# Mutating a nanobody against an Aspergillus crystallin-domain protein

## The starting design

The starting design was a 119-residue nanobody directed at a beta/gamma crystallin "Greek key" domain-containing protein from Aspergillus. All structures and effects on binding described here were computed, not measured.

Target sequence: MVKVSQLTPLAAVLSGLASAASAQIGFCTDVNFGGTCINFPIVSDTCVDFKGGLTLLYHEVSSVIVPAGFICELYHDYGCTSSSITLLQGRWKGLFSVPNGSGSTMNFNDLTASFSCSPI

Starting nanobody: QVKLEESGGGLVQAGRSLRLSCAASEHTSSYKYLGWFRQAPGKERESVAVISSNGDTTSYADSVKGRFTISRDNAKKTLYLQMNSLKPEDTAVYYCAAFNLYPNRSYSWGQGTQVTVSS

Here is the predicted structure of the unmutated complex.
């Protein structure tokens, strides 16, 4: 079984057949989309660990771009476990004060080790 | 199991507005998301607007952004969709839903309300 930890740049825009499968989540290591940025192709409902080519993101993510049609969850530990945040579509300039789903906010800056994205 | 009931659909001329309501039989706190979906004849159901169950964040399909607004009233257990500047391509059956995604994807659907926009 081959782990999905590859880095794939967006090569070409292909029409409409599986637009959710061609969508990418963007991660940056500094706030306001600074630092080192990686765009990763979304595999729906699949947990991706920050290992291999994604190791530079381990507990370093400070800003995130979630594409249209998706909701993504970012997790503190590998395997999409432990504490997490939920990011709807949008450009998330920083993770110091993100909604926690309970009417409050939490700091998730530099805390992500794994993520998953789901088509709505 | 929560029961959802939509209302407010109807026939309306292009350029005008409608407000859809979705009443829940009980609190939807076991669901992380609430949303409006639509299905036009011969097309697959698509998401229109989503709100987190606590109301913190919203998202919209690109085709409705700037024209539609999702909102909720927790005290009344009601979800709303304000639809402005309606176009014929907005014609569809509109469904409200309470749902979870990864890891335990589940949806509770309403029965739907027809919206027809005439030119």
């Amino acid at each position: 079984m081959v782990k999905v930890s590859q880095l794939t740049p967006l090569a070409a825009v292909l029409s409409g057949l599986a637009s959710a499968a061609s969508a990418q989540i963007g991660f940056c290591t500094d706030v306001n989309f600074g630092g080192t940025c990686i765009n990763f192709p979304i595999v729906s409902d699949t947990c991706v660990d920050f290992k291999g080519g994604l190791t530079l993101l381990y507990h370093e993510v400070s800003s995130v771009i979630v594409p249209a049609g998706f909701i993504c969850e970012l997790y503190h530990d590998y395997g999409c476990t432990s504490s997490s945040i939920t990011l709807l579509q949008g450009r998330w300039k920083g993770l110091f004060s993100v909604p926690n789903g309970s009417g409050s906010t939490m700091n998730f800056n530099d805390l992500t080790a794994s993520f998953s994205c789901s088509p709505i | 199991q929560v029961k959802l009931e939509e209302s407010g659909g109807g026939l309306v001329q292009a350029g005008r507005s409608l407000r859809l309501s979705c009443a829940a039989s009980e609190h939807t706190s076991s669901y992380k998301y609430l949303g409006w979906f639509r299905q036009a004849p011969g097309k697959e159901r698509e998401s229109v607007a989503v709100i987190s169950s606590n109301g913190d964040t919203t998202s919209y399909a690109d085709s409705v952004k700037g024209r539609f607004t999702i909102s909720r009233d927790n005290a009344k257990k009601t979800l709303y969709l304000q639809m402005n500047s309606l176009k014929p391509e907005d014609t569809a059956v509109y469904y409200c839903a309470a749902f979870n995604l990864y890891p335990n994807r589940s949806y509770s659907w309403g029965q739907g309300t027809q919206v027809t926009v005439s030119s």

Residues are numbered sequentially along each chain, not by an antibody scheme.

All three of the nanobody's complementarity-determining regions (CDRs) met the target. In CDR1, Lys32 formed a salt bridge with target Glu73 and a hydrogen bond to target Thr86, while Tyr33 lay against target Ile71 and Thr86. CDR2 rested on target Leu88, Pro99 and Gly101. In CDR3, Leu101 touched target Ile71 and Ser118, Tyr102 lay against target Asp45 and Ser116, and Arg105 paired with that same aspartate. Nanobody Phe37, Ser47, Val50 and Phe99 gathered around target Ile120.

Each trial mutated the incumbent, the best nanobody so far, and was compared with it.

## Trial 1: Thr58→Pro + Tyr102→Leu + Arg105→Thr

These mutations were predicted to be very harmful, and no reliable binding pose emerged. Threonine could not reproduce Arg105's salt bridge to target Asp45, and leucine removed the ring lying against target Asp45 and Ser116. Thr58 had only grazed target Leu88, but proline may have strained CDR2.

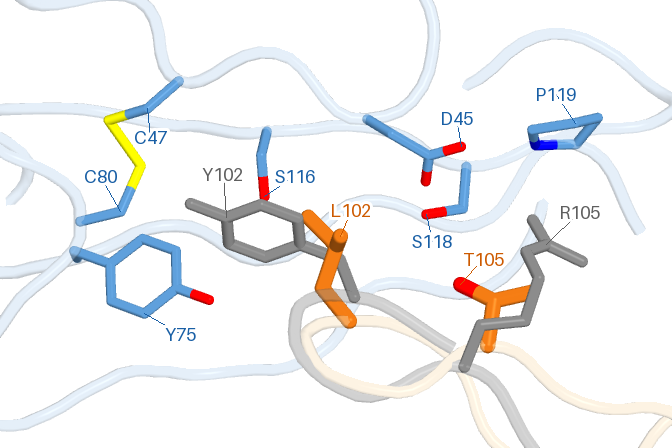
Tyr102→Leu and Arg105→Thr near target Asp45, Ser116 and Pro119, with old side chains gray, new ones orange and target residues blue. Throughout, dashed lines are the polar contacts of just the one model drawn; the text follows the consensus of the predictions, so the two can differ.

## Trial 2: Tyr33→Gly + Asp56→Asn + Arg105→Gly

The variant was far inferior by the score. Glycine gave up Tyr33's packing on target Ile71 and Thr86, and Gly105 offered target Asp45 only a backbone hydrogen bond. The pose shifted, with Asn56 making a backbone hydrogen bond to target Asn100. Losing two large side chains probably outweighed the new contacts.

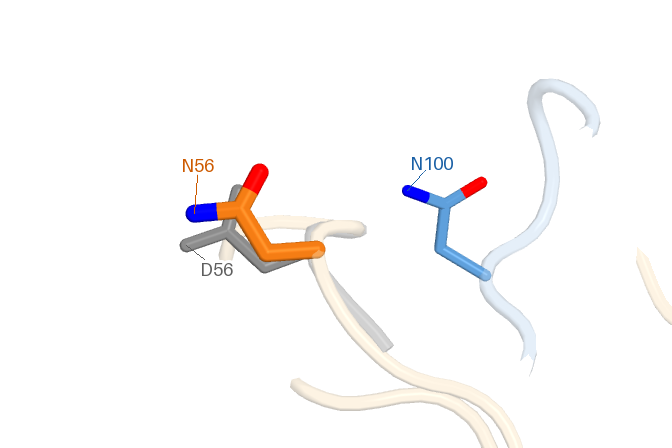
Asp56→Asn beside target Asn100, with the old binder laid onto the new pose.

## Trial 3: Arg105→Leu + Tyr107→Phe

This pair was predicted to do great harm, leaving the complex without a dependable model. CDR3's Tyr107 had only brushed target Pro119 and Ile120. The likelier cause was the loss of Arg105, since leucine can neither pair with target Asp45 nor donate a side-chain hydrogen bond to the backbone of target Pro119.

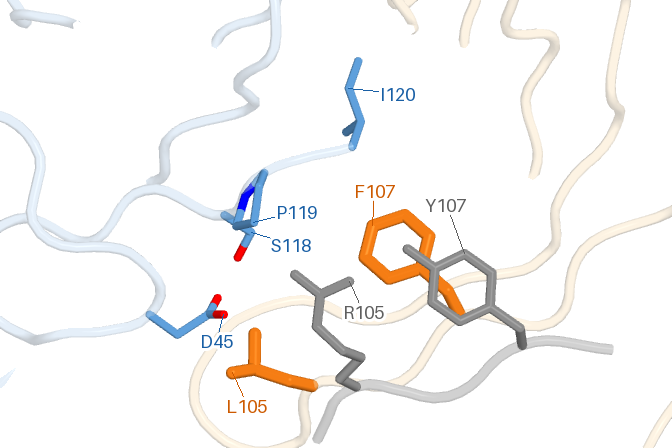
Arg105→Leu and Tyr107→Phe near target Asp45, Pro119 and Ile120.

## Trial 4: Tyr33→Leu + Asp56→Asn + Arg105→Glu

By the score, this combination was also far inferior, and its placement was uncertain. Glutamate would bring a negative charge toward target Asp45, turning attraction into repulsion. The changes beside target Ile71 and Pro99, at nanobody positions 33 and 56, may also have contributed.

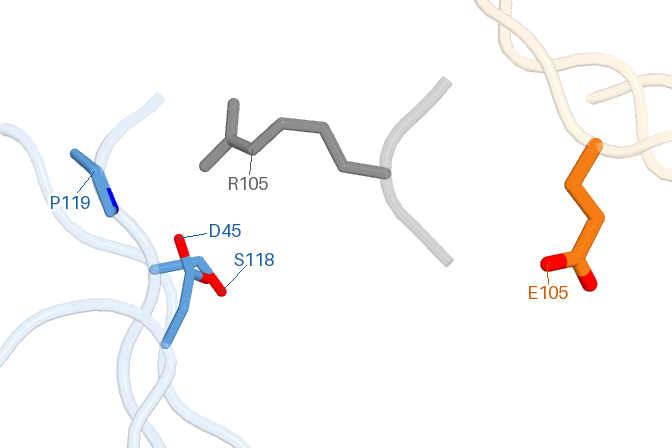
Arg105→Glu near target Asp45 and Pro119, with the variant laid onto the earlier design's pose.

## Trial 5: Tyr107→Leu

This single mutation was predicted to be very harmful. Leucine made no lasting target contact, but tyrosine had made little, and small gains and losses elsewhere did not explain the result. The ring may have helped support CDR3.

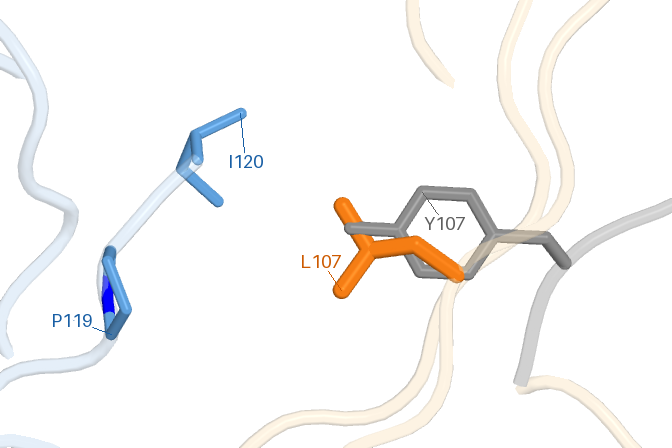
Tyr107→Leu near target Pro119 and Ile120.

## Trial 6: Thr57→Tyr + Tyr102→Leu + Tyr107→Trp

The triple mutant fell far below the incumbent by the score and could not be placed reliably. It put a bulky ring where Thr57 had touched target Pro99, removed the ring beside target Ser116 and enlarged nanobody residue 107. Their separate effects were unresolved.

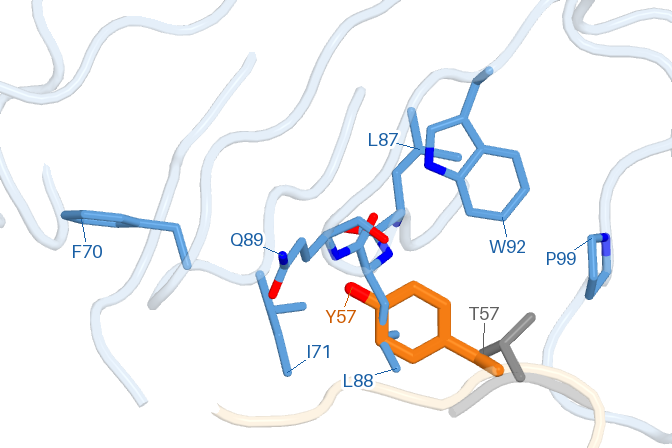
Thr57→Tyr near target Leu88 and Pro99, with the variant laid onto the earlier design's pose.

## Trial 7: Asp56→Gln + Ser59→Gly + Arg105→Trp

Large harm was predicted, again without a credible pose. The CDR2 mutations altered residues touching target Pro99 and Leu88, while tryptophan supplied bulk but no charge for target Asp45.

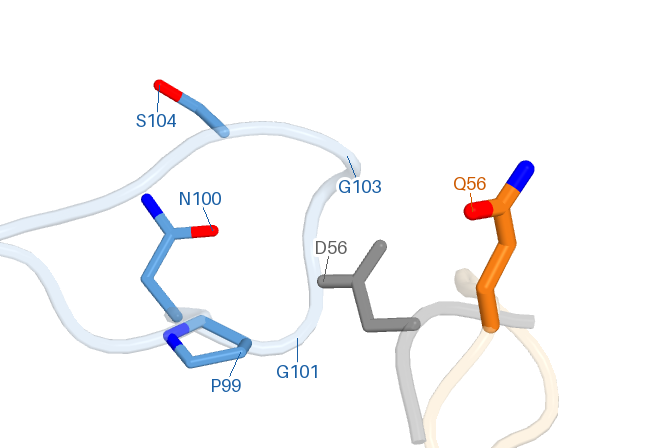
Asp56→Gln near target Pro99, Asn100 and Gly101, with the variant laid onto the earlier design's pose.

## Trial 8: Thr57→Ile + Tyr102→Phe + Tyr107→Phe

This set was predicted to be helpful and became the incumbent. Ile57 reached target Leu88 as well as Pro99, a hydrophobic surface suited to an aliphatic side chain. Phe102 kept tyrosine's contacts, including its backbone hydrogen bond to target Ser118, and added target Cys80. Phe107 had no persistent target contact. Both hydroxyls therefore seemed dispensable, although no single mutation could be credited.

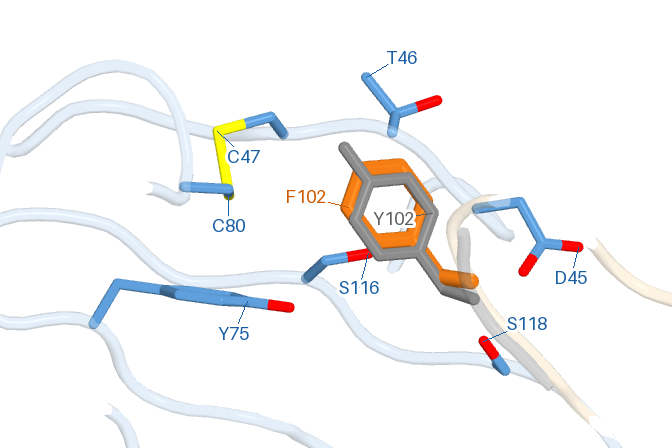
Tyr102→Phe among target Asp45, Cys80, Ser116 and Ser118.

## Trial 9: Asp56→Ile + Ser59→Phe

The pair was inferior by the score. In the incumbent, Asp56 hydrogen-bonded to the backbone of target Ser102 and Gly103, which isoleucine's side chain could not do. Phe59 extended from target Leu88 to Gln89 and Ile120, but nanobody Phe37 lost its contact with that isoleucine. The added packing apparently did not repay the losses.

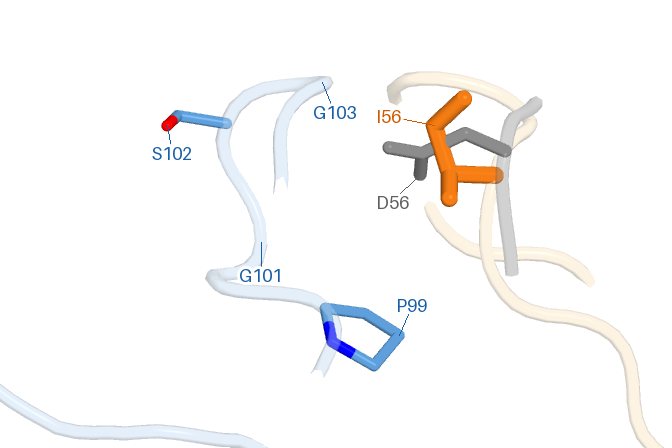
Asp56→Ile beside target Gly101, Ser102 and Gly103.

## Trial 10: Phe102→Ile

Isoleucine here was predicted to be very harmful. It touched target Glu73, Ser116, Cys117 and Ser118, but lost the packing on target Asp45 and Cys80 and the backbone hydrogen bond to target Ser118. Hydrophobicity alone seemed insufficient, and a flat ring probably fitted better.

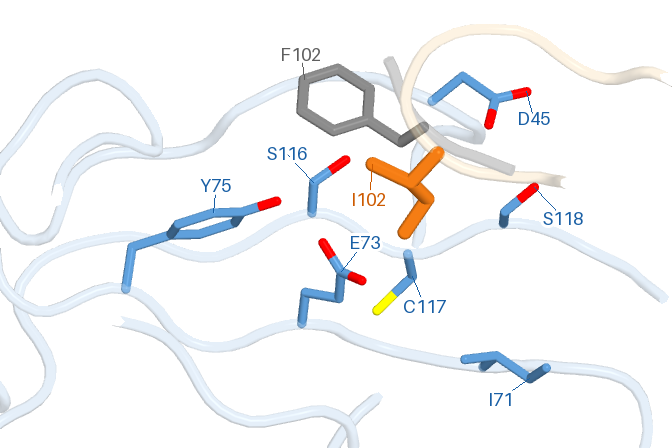
Phe102→Ile near target Asp45, Glu73, Ser116 and Ser118.

## Trial 11: Ser59→Leu + Phe102→Ser

These mutations proved inferior by the score. The nanobody's new Ser102 kept only the contact with target Asp45, while Leu59 spread across target Thr86, Leu88 and Pro99. The pose shifted, gaining framework contacts but breaking Lys32's bonds to target Glu73 and Thr86. That rearrangement made either mutation difficult to judge separately.

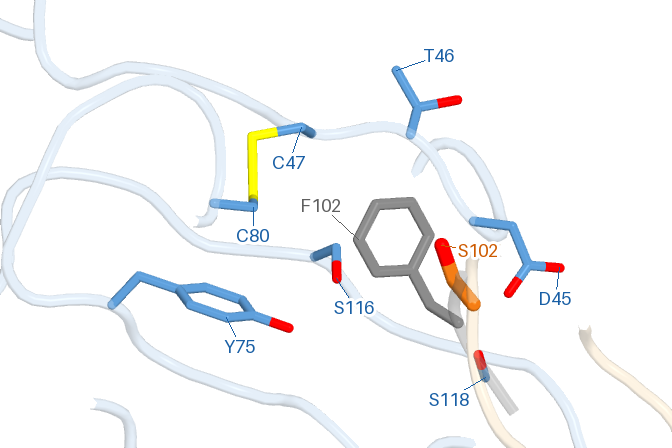
Phe102→Ser near target Asp45, Cys80 and Ser116.

## Trial 12: Ser52→Leu

The mutation was predicted to be helpful and was carried forward. Serine at this CDR2 position had made no steady contact, whereas leucine reached target Pro99. Nanobody Tyr60 gained a backbone hydrogen bond to target Gln89, although Asn54 and Asp56 lost hydrogen bonds to the target backbone. Covering nonpolar surface plausibly outweighed those losses.

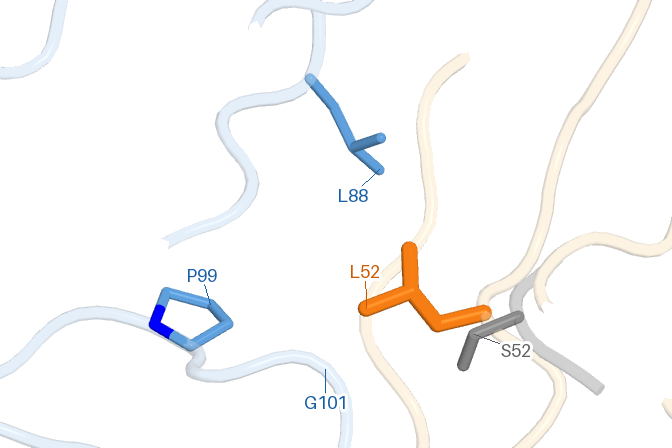
Ser52→Leu near target Leu88, Pro99 and Gly101.

## Trial 13: Ser59→Ile

By the score, this variant was far inferior. Isoleucine touched target Leu88 just as serine had, and neighboring nanobody Tyr60 lost its hydrogen bond to target Gln89. The larger, nonpolar side chain may have fitted poorly, but the contacts hardly accounted for so large a decline.

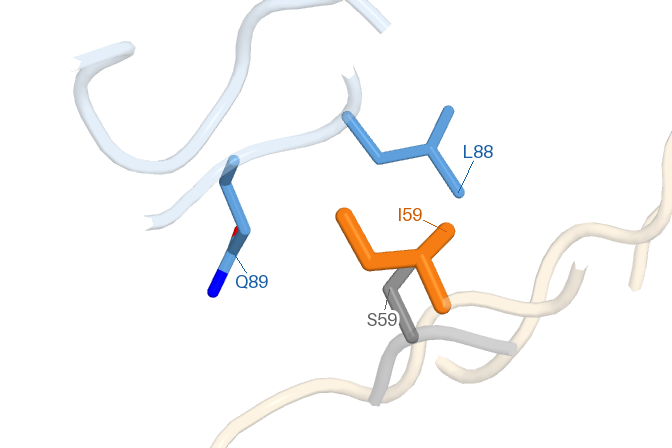
Ser59→Ile beside target Leu88 and Gln89.

## Trial 14: Ile57→Trp + Leu101→Asn + Phe102→His

The predicted effect was very harmful, with no trustworthy pose. Asparagine replaced a leucine that had packed against target Ile71, Ser118 and Ile120, and histidine put a smaller, polar ring beside target Cys80. Both probably weakened CDR3 packing, while tryptophan may have crowded target Leu88 and Pro99.

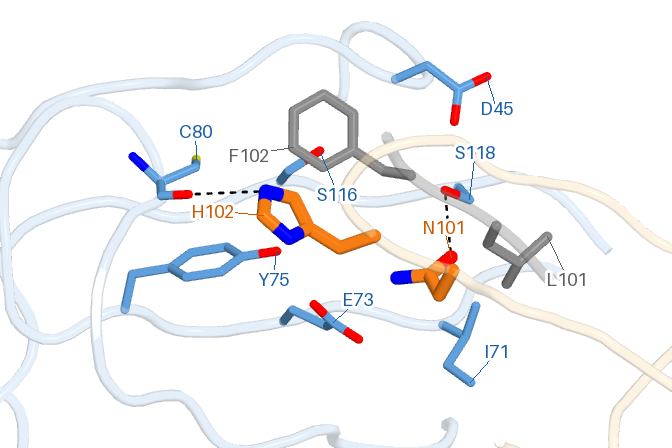
Leu101→Asn and Phe102→His near target Ile71, Cys80 and Ser118.

## Trial 15: Tyr33→His + Ser106→Leu

This pair was far inferior by the score. Histidine kept the contact with target Ile71 but lost tyrosine's packing on target Thr86 and the hydrogen bond it was by then making to target Glu73. Nanobody residue 106 had no stable target contact in either form, yet its mutation could have disturbed CDR3, where Phe102 lost its backbone hydrogen bond.

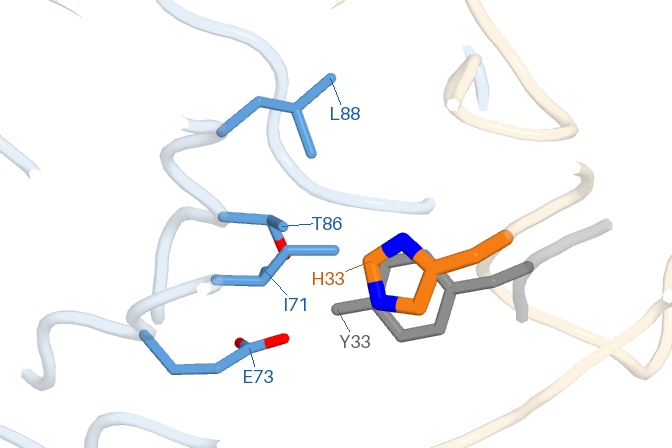
Tyr33→His near target Ile71, Glu73 and Thr86.

## Trial 16: Leu101→Met + Arg105→Val

Together these were predicted to be very harmful. In a shifted pose, methionine kept target Ile71 but exchanged Ser118 and Ile120 for Cys72 and Glu73. Valine touched target Asp45 without a salt bridge and lost arginine's hold on target Pro119, suggesting again that the charged side chain mattered.

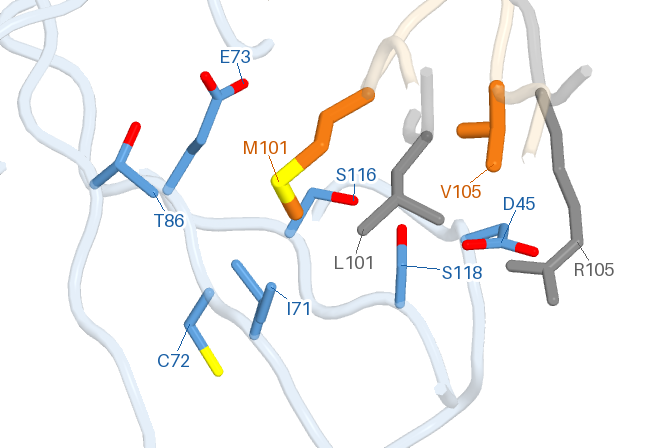
Leu101→Met and Arg105→Val near target Asp45, Ile71 and Glu73.

## Trial 17: Ile57→Leu + Ser59→Thr

This variant was superior by the score and replaced the incumbent. Leu57 kept target Pro99 and traded Leu88 for Gly101, while Thr59 stayed on target Leu88. Nanobody Gly55 gained a backbone-to-backbone hydrogen bond with target Gly101, Asp62 bonded to target Gln89 as Tyr60 let go, and Phe102 reached target Tyr75. The two conservative changes may jointly have seated CDR2 better.

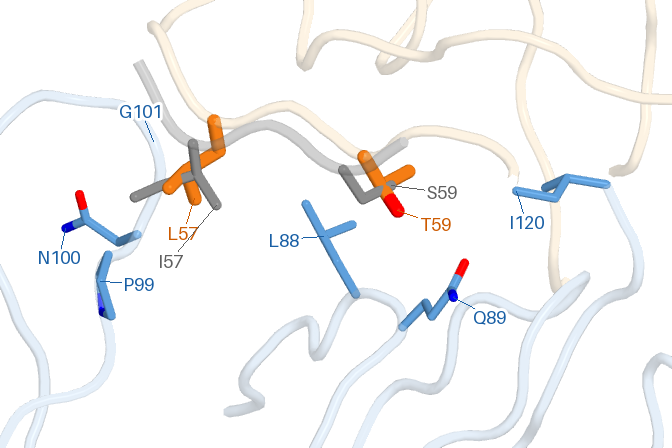
Ile57→Leu and Ser59→Thr near target Leu88, Pro99 and Gly101.

## Trial 18: Leu52→Gln + Ser53→Tyr + Thr59→Ser

These mutations were predicted to be harmful and were not kept. Leu52 had come to rest on target Leu88, whereas glutamine only skimmed target Thr86 and Gly101. Tyr53 found no regular partner, and Ser59 still touched target Leu88. The Asp62 bond to target Gln89 also disappeared. Lost hydrophobic packing was a plausible cause, though it was not isolated.

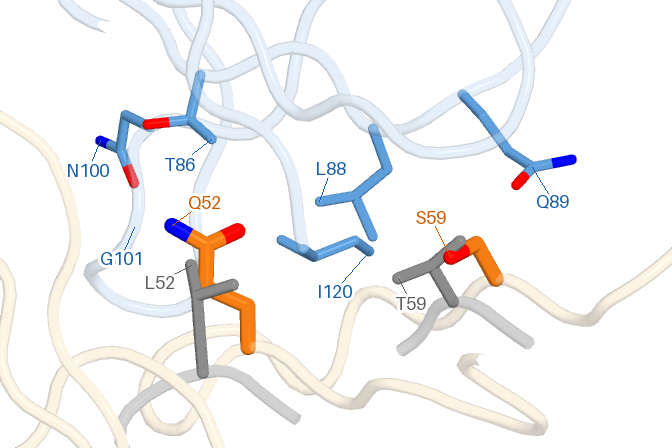
Leu52→Gln and Thr59→Ser near target Thr86, Leu88 and Gly101.

## The resulting design

The best design came from trial 17 and carried Ser52→Leu + Thr57→Leu + Ser59→Thr + Tyr102→Phe + Tyr107→Phe. It was far superior to the start by the score, and its interface was predicted with confidence.

Final nanobody: QVKLEESGGGLVQAGRSLRLSCAASEHTSSYKYLGWFRQAPGKERESVAVILSNGDLTTYADSVKGRFTISRDNAKKTLYLQMNSLKPEDTAVYYCAAFNLFPNRSFSWGQGTQVTVSS

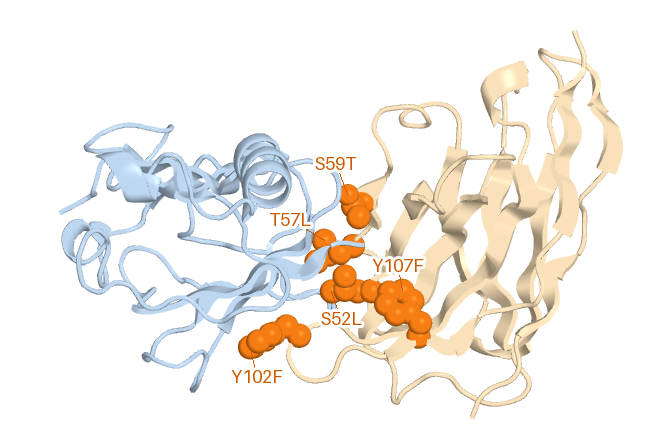
The final complex, with the target pale blue, the binder pale orange and side chains that differ from the start as orange spheres.

## What the predictions favor

In CDR3, the predictions favored Arg105 opposite target Asp45, Leu101 against target Ile71 and Ile120, and Phe102 across target Tyr75, Cys80 and Ser116. In CDR1, they favored keeping Tyr33 on target Ile71, alongside the unmutated Lys32 that paired with target Glu73. Every replacement of Arg105, Leu101 or Tyr33 fared badly, though always alongside other mutations.

In CDR2, they favored medium-sized aliphatic side chains at positions 52 and 57 to cover target Leu88 and Pro99, with a small hydroxyl-bearing residue at 59. Variants with bulky rings at 57 or large hydrophobic groups at 59 all lost ground.

The clearest changes to avoid, each predicted to be very harmful alone, were isoleucine at nanobody position 59 or 102 and leucine at 107. Overall, the modelled target favored a binder that kept its salt bridges and six-membered rings at 102 and 107 while adding modest nonpolar packing through CDR2.